User: What surface of the target does this nanobody cover?

Expert: It covers a patch of a recombinase family protein from the Streptomyces violaceusniger group, made up of the N-terminal loop, one face of a helix and residues near the C-terminus. The structures and the effects on binding all come from computation, with no experiment behind them.

User: Here are the sequences, numbered sequentially rather than by an antibody scheme.

Target: MTDDAPAFVFIYDREFADDAESSESRISACREYARLMGWEVAGQWVEPQGSGNRLNWRGMAAAMAHQGNGRKAICLVSGWDRISIDPQEWVALRRLVHRAGGMCWSVDTASSVS

Starting binder: QVQLVETGGGLVQPGGSLRLSCTASGFIVLLATNTWYRQAPGKQRELVAVIFPNTDKANYTDSVRGRFTISRDNTKNMVYLQMNSLKPEDTAVYYCNVPGNGSWGQGTQVTVSS

Structure prediction before any mutation:
């Protein structure tokens, strides 16, 4: 029941060709959300349009494991679609963050998925 | 699962005031971060105010700072949003929430119109 703040937050964004908002706008929304929640943003990661190998996601997870040092961390996205709409990919990506000691959180739903 | 009920909305003129109330069943609001969100037609829900556990410290978006005050009464298990100097752009459905709850109440409509 206690509300534990994360040790830090990494913002993740993924670009699509037909996005209504710019990556900068989505990242700014994540930063404002973190500020209001009292969460420290320690970095941001952007997956460029057309990237299928998720090098930025993987790099983020590795940095999260290293910088977290056993403490709770959050991967913050503006919406769940920034991670993946493919259920198999979603599971694989979420597992990397979980192994790094973190969890994913979406601004638009104000929730996590473990 | 926490059930949240928002009340106190209504129609007011610009410059008017309203106090919204939030009740939560099965949960002690003292132990958690409590929040207010709003959602204008055609827009995503946005976080506007946060009150932290144990200290009653609060954060606000710039658009409401100085006009809105989030508070709680732990003896009544109630959270409040006092809204002063209301403007047409404050028109929205207002929701209270505890981050990570996973579900939303019906909200309470606030309409600011001359």
């Amino acid at each position: 029941m206690t509300d534990d703040a994360p040790a830090f937050v990494f913002i993740y964004d993924r670009e699509f060709a037909d996005d209504a908002e710019s990556s900068e706008s989505r990242i700014s929304a994540c930063r404002e959300y973190a500020r209001l929640m009292g969460w420290e943003v320690a970095g941001q990661w952007v997956e460029p349009q057309g990237s299928g190998n998720r090098l930025n996601w993987r790099g983020m997870a590795a940095a999260m494991a290293h910088q977290g040092n056993g403490r709770k961390a959050i991967c913050l996205v503006s919406g769940w679609d920034r991670i993946s709409i493919d259920p198999q990919e979603w599971v694989a990506l979420r597992r990397l963050v979980h192994r790094a000691g973190g969890m994913c959180w979406s601004v638009d739903t104000a929730s996590s998925v473990s | 699962q926490v059930q949240l009920v928002e009340t106190g909305g209504g129609l007011v003129q610009p410059g008017g005031s309203l106090r919204l109330s939030c009740t939560a069943s099965g949960f002690i609001v003292l132990l958690a971060t409590n929040t207010w969100y709003r959602q204008a037609p055609g827009k995503q829900r946005e976080l506007v105010a946060v009150i932290f556990p144990n200290t009653d410290k609060a954060n606000y978006t710039d658009s409401v700072r100085g006009r809105f005050t989030i508070s709680r009464d732990n003896t009544k298990n109630m959270v409040y949003l006092q809204m002063n100097s209301l403007k047409p752009e404050d028109t929205a459905v207002y929701y209270c929430n505890v981050p990570g709850n996973g579900s939303w109440g019906q909200g309470t409509q606030v309409t600011v119109s001359s």

The first trial is P99V in the binder's CDR3. What happens?

Expert: The predicted effect is negative. Pro99 rests against the target's Met37 and Trp105, but with valine no reliable pose emerges, so the contacts cannot tell us why.

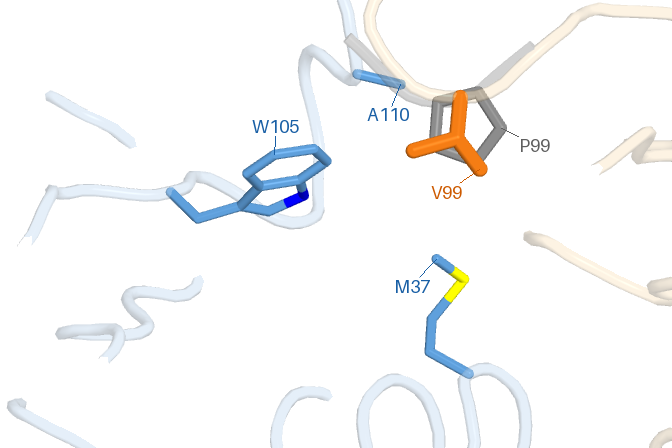
P99V near the target's Met37, Trp105 and Ala110, with the old side chain gray, the new one orange and target residues blue. Here and below, any dashes link polar atoms that lie close in one sampled model; the text follows the consensus of the predictions, so the two can differ.

User: What about F52L in CDR2?

Expert: Predicted binding is about unchanged, so the starting sequence remains the working design. Phe52 lies against the target's Met37, which the smaller leucine only grazes. Hydrogen bonds to the target's Tyr33 and Arg35 also disappear, without evident cost.

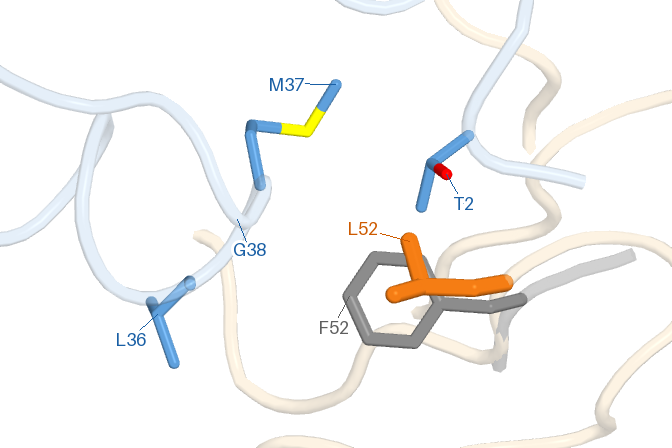
F52L with the target's Leu36, Met37 and Gly38.

User: And N59V, also in CDR2?

Expert: It is predicted to impair binding. Asn59 hydrogen-bonds to the backbone of the target's Arg35 and Leu36. Valine's side chain cannot do that, a plausible cause, although the variant has no dependable pose to inspect.

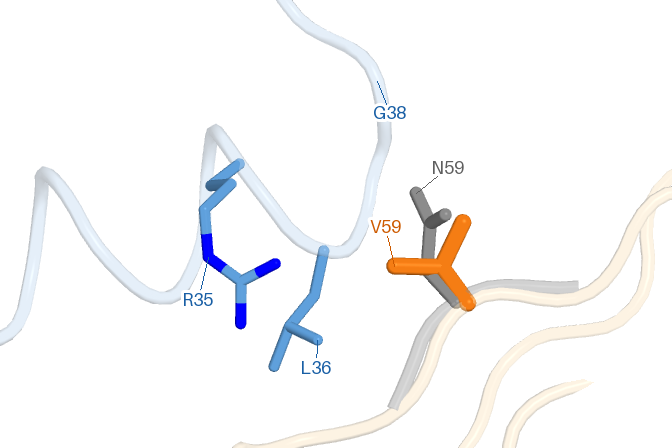
N59V laid onto the earlier design's pose, beside the target's Arg35 and Leu36.

User: What does G100P do in CDR3?

Expert: The predicted effect is positive, and this becomes the working design. Gly100 hardly reaches the target, whereas proline sits against its Trp105, Ser111 and Ser112. The binder's Pro99 also trades contact with Met37 for Ala110. The new ring probably adds surface while stiffening the loop.

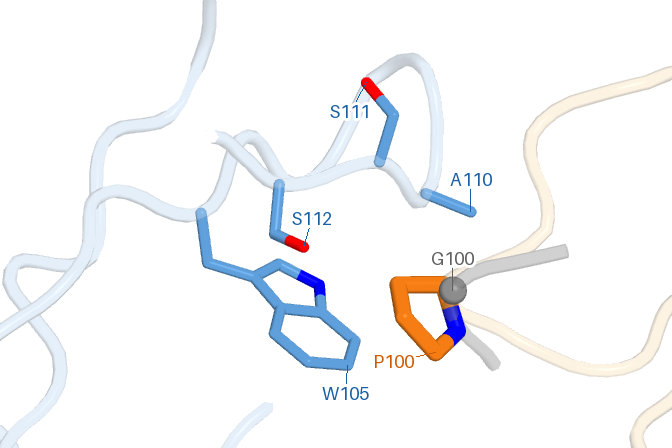
G100P with the target's Trp105, Ser111 and Ser112.

User: How does G102A fare in the same loop?

Expert: Its predicted effect is neutral, and glycine stays. Gly102 only brushes the target's Thr109, Ala110 and Ser111, and alanine makes no lasting contact, so little is gained or lost.

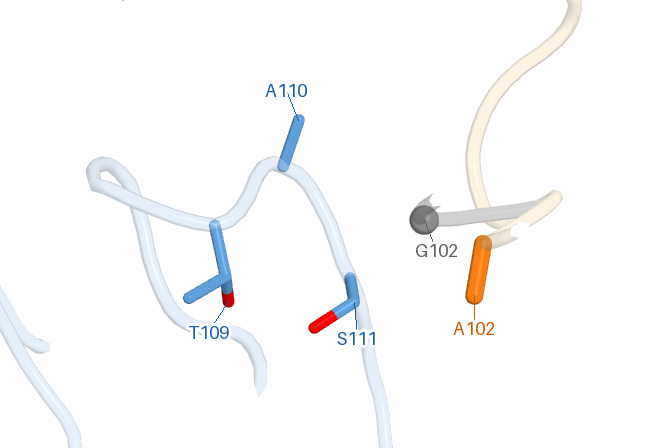
G102A near the target's Thr109, Ala110 and Ser111.

User: What comes of T33R/N54S, in CDR1 and CDR2?

Expert: The pair is predicted to improve binding and is carried forward. Thr33 only skims the target's Met37, while the longer arginine lies against it and hydrogen-bonds to the backbone of Met37 and Asp3. Asn54 leans on the target's Met1; serine instead hydrogen-bonds to Asp4. The binder's Phe52 also reaches Gly38. The added polar contacts may explain the gain, but neither replacement can take sole credit.

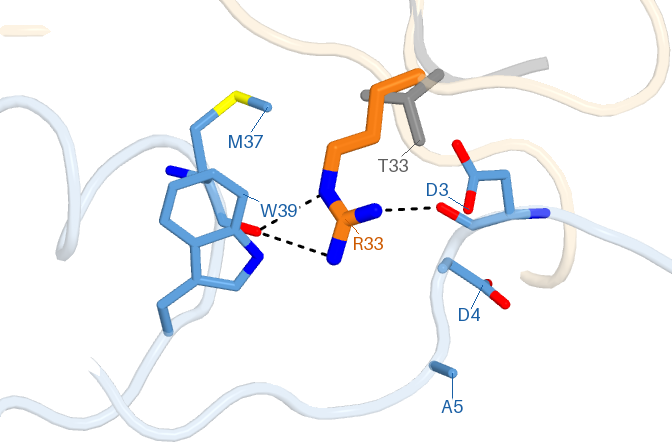
T33R with the target's Asp3, Asp4 and Met37.

User: And L31T/A32R in CDR1?

Expert: Here the predicted effect is positive, so both join the working design. Leu31 has a backbone hydrogen bond with the target's Asp3, while threonine just grazes Thr2. Ala32 brushes Asp3, and arginine finds no stable partner. These contacts don't explain the gain. Elsewhere, the binder's Ser54 loses its bond to Asp4, but its Asn101 gains a backbone-to-backbone hydrogen bond with the target's Ala110, which may help.

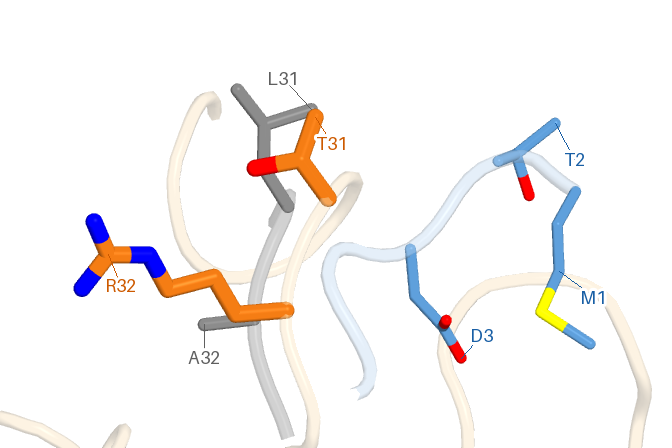
L31T/A32R beside the target's Met1, Thr2 and Asp3.

User: What if F52L/P99V are made together?

Expert: They are predicted to impair binding. Leucine gives up most of Phe52's contact with the target's Met37 and Gly38, and valine meets Met37 and Trp105 where proline met Trp105 and Ala110. The binder's Pro100 loses Trp105, and Asn101 loses its backbone bond to Ala110. New contacts, including a salt bridge from the binder's Arg32 to Asp3, apparently don't compensate.

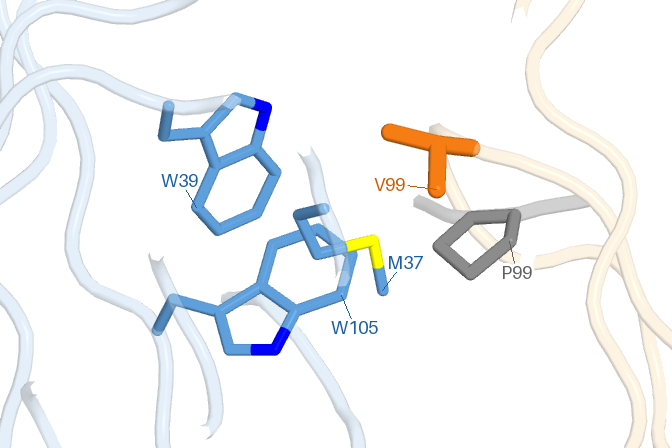
P99V with the target's Met37, Trp39 and Trp105, the old binder laid onto the new pose.

User: How about S54N/P99V?

Expert: The predicted effect is negative. Ser54 hydrogen-bonds to the target's Thr2 in the working design, whereas asparagine holds no consistent contact. Val99 again trades Ala110 for Met37, and the binder's Pro100 comes off Trp105. Asn101 still bonds to the target's Ala110, but no longer backbone to backbone. Either replacement could contribute.

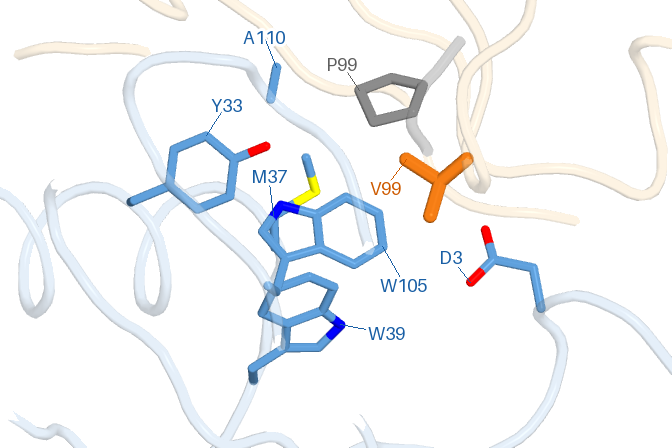
P99V near the target's Met37, Trp105 and Ala110.

User: What does T31D do in CDR1?

Expert: Predicted binding stays much the same, and threonine is kept. It barely reaches the target's Thr2, and aspartate barely reaches Asp3. So peripheral a side chain seems able to carry a negative charge even near this acidic loop.

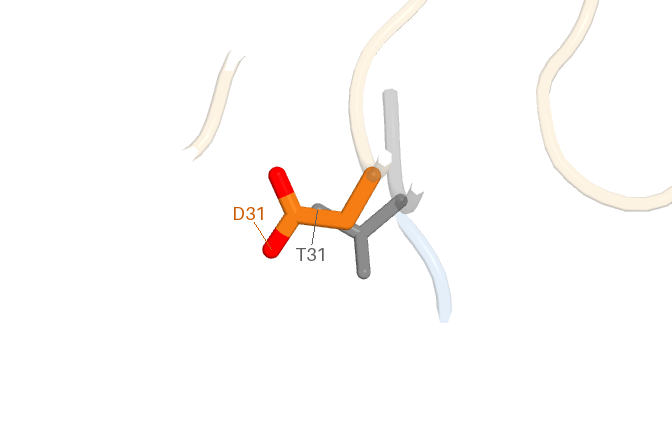
T31D, with no target residue close enough to be drawn.

User: And P99V alone in the working design?

Expert: It is predicted to impair binding. Proline's contacts with the target's Trp105 and Ala110 give way to one with Met37. The binder's Arg33 stops resting on Met37, and Asn101 loses its backbone pairing with Ala110. Valine is hydrophobic too, so proline's contribution is probably the shape it gives CDR3.

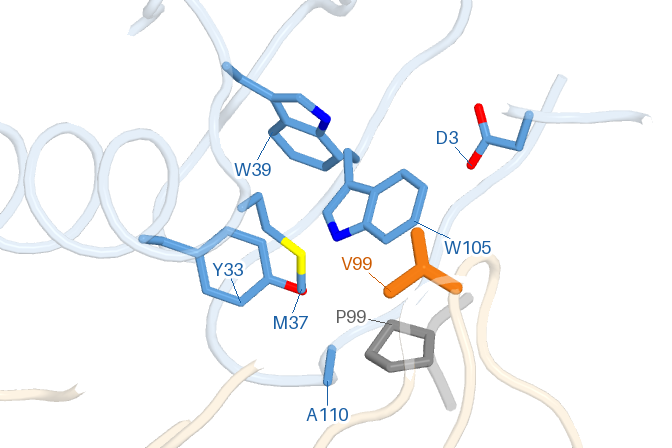
P99V among the target's Met37, Trp105 and Ala110.

User: What happens next door with P100S?

Expert: The predicted effect is negative. Proline fits against the target's Trp105, Ser111 and Ser112, while serine only skims Trp105 and Ser112. The binder's Pro99 and Asn101 both lose their hold on Ala110, suggesting that the ring positions its neighbours.

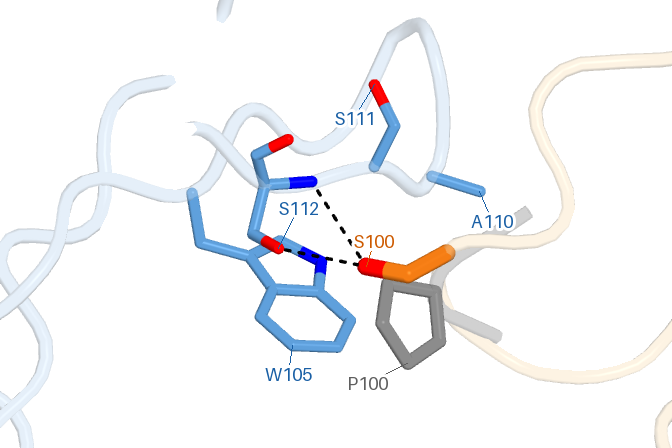
P100S with the target's Trp105, Ala110, Ser111 and Ser112.

User: How does R33V turn out in CDR1?

Expert: This replacement is predicted to impair binding. In the working design, Arg33 forms a salt bridge with the target's Asp3, hydrogen-bonds to the Met37 backbone and lies against that residue. Valine keeps only the nonpolar contact, so arginine's reach and charged tip appear to matter.

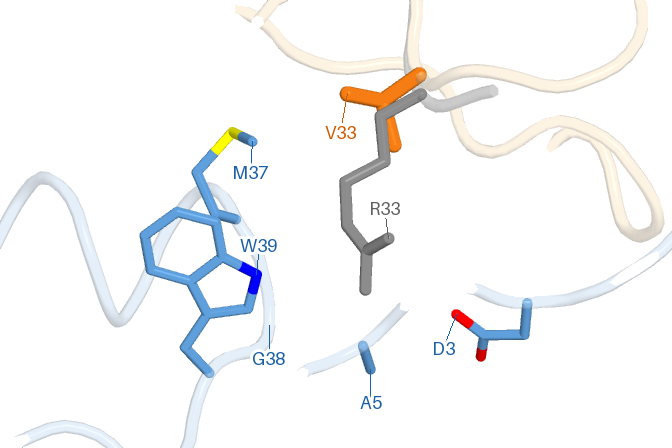
R33V with the target's Asp3, Met37 and Gly38.

User: What about G102R in CDR3?

Expert: The predicted effect is strongly negative. Glycine grazes the target's Thr109 and Ser111, and arginine makes fuller contact with Ser111, but the binder's Pro99 and Asn101 lose their contacts with Ala110. Its bulk or positive charge may unsettle the loop.

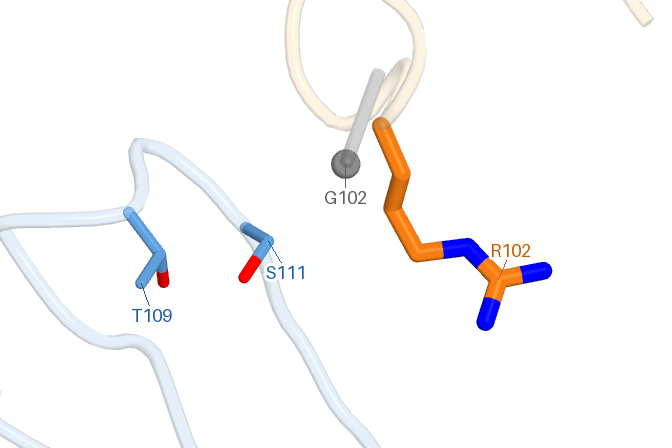
G102R beside the target's Thr109 and Ser111.

User: And P100T?

Expert: Threonine is predicted to impair binding. It keeps proline's contact with the target's Trp105 but drops Ser111 and Ser112, and the binder's Pro99 and Asn101 again let go of Ala110. Touching the tryptophan seems insufficient without proline's backbone constraint.

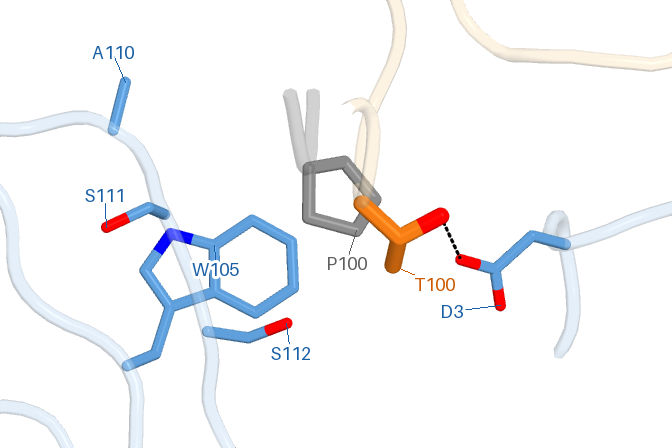
P100T with the target's Trp105, Ala110, Ser111 and Ser112.

User: What follows from T35S/N97K, in CDR1 and CDR3?

Expert: Together they are predicted to impair binding severely. The binder's Thr35 brushes the target's Met37 and serine makes no steady contact, while asparagine and lysine at 97 both just skim Ala110. The larger change is indirect: the binder's Pro99 and Pro100 both lose Trp105, and Pro99 loses Ala110. The replaced residues may support CDR3, though their effects cannot be separated.

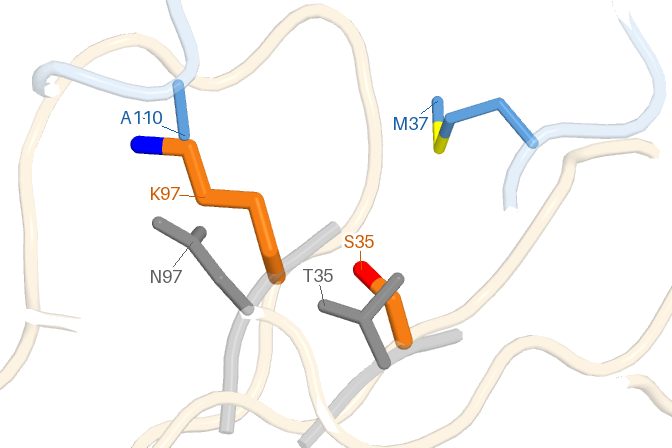
T35S/N97K near the target's Met37 and Ala110.

User: What does G102D do?

Expert: Its predicted effect is positive, and it enters the working design. Aspartate settles against the target's Ser111, which glycine only brushed. Farther away, the binder's Arg32 comes to rest on Asp3, and Ser54 hydrogen-bonds to Asp4. Arginine at 102 also reached Ser111, so that contact alone isn't the explanation. Aspartate's shorter length or negative charge may let it fit without disturbing the loop.

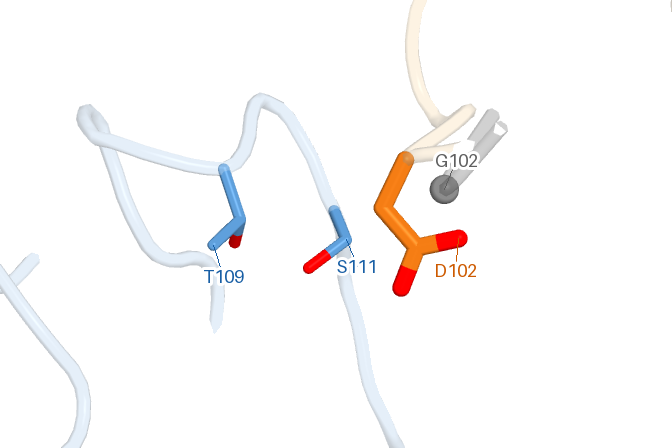
G102D beside the target's Thr109 and Ser111.

User: And F52I/N101F, in CDR2 and CDR3?

Expert: The predicted effect is negative, by a large margin. Isoleucine only grazes the target's Met37 and Gly38, where Phe52 lay snugly. Phe101 finds no lasting partner, and Asn101's backbone bond with the target's Ala110 is gone. The pose shifts, and the binder's Arg33 and Asn59 lose hydrogen bonds to the backbone of Asp3 and Arg35, respectively. Either replacement, or both, could be responsible.

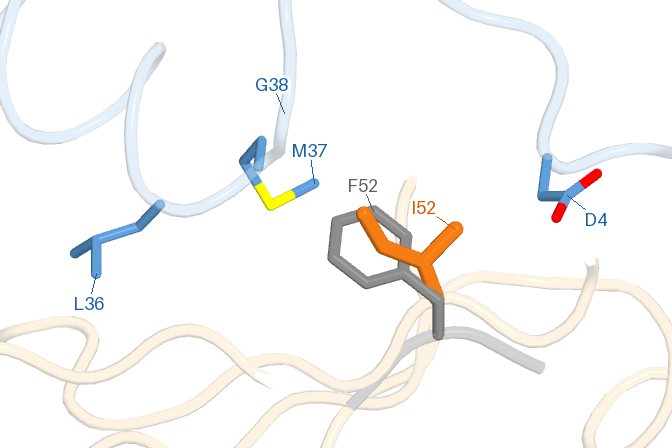
F52I with the target's Asp4, Met37 and Gly38.

User: Which design comes out best overall?

Expert: The one carrying L31T/A32R/T33R/N54S/G100P/G102D. It is predicted to bind far better than the start, and its interface is modelled with confidence.

Final binder: QVQLVETGGGLVQPGGSLRLSCTASGFIVLTRRNTWYRQAPGKQRELVAVIFPSTDKANYTDSVRGRFTISRDNTKNMVYLQMNSLKPEDTAVYYCNVPPNDSWGQGTQVTVSS

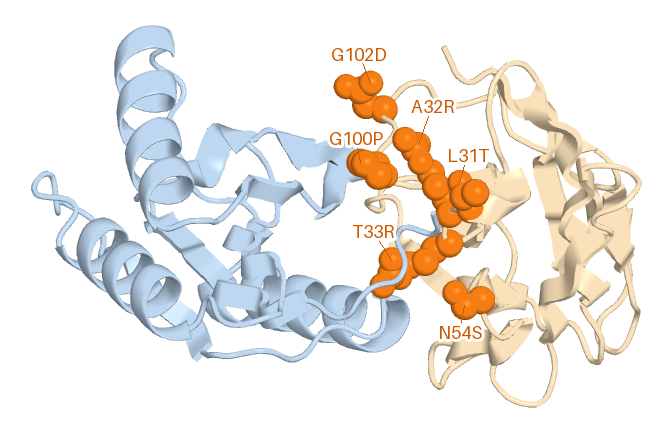
The whole final complex, with the target pale blue, the binder pale orange and side chains that differ from the start as orange spheres.

User: So what does this target want from a binder?

Expert: At the target's acidic N-terminal loop, the predictions favor positive and hydrogen-bonding side chains. The binder's Arg33 links this loop to the target's Met37, and valine is a poor substitute. Arg32 and Ser54 engage the target's Asp3 and Asp4, though neither was tested alone. Position 31 accepts threonine or aspartate.

Against the target's helix, the binder's Tyr37, Leu47, Val50 and Phe52 supply hydrophobic surface for Tyr33, Leu36 and Met37. Of these, only position 52 was varied, and leucine was tolerated in the starting design. The binder's Asn59 appears to need its polar amide for the helix backbone.

Around the target's Trp105, Ala110 and Ser111, the predictions favor a firmly shaped CDR3: prolines at 99 and 100, Asn101 pairing its backbone with Ala110, and aspartate at 102. They disfavor valine at 59 or 99, serine or threonine at 100, and especially arginine at 102 and the pairs T35S/N97K and F52I/N101F.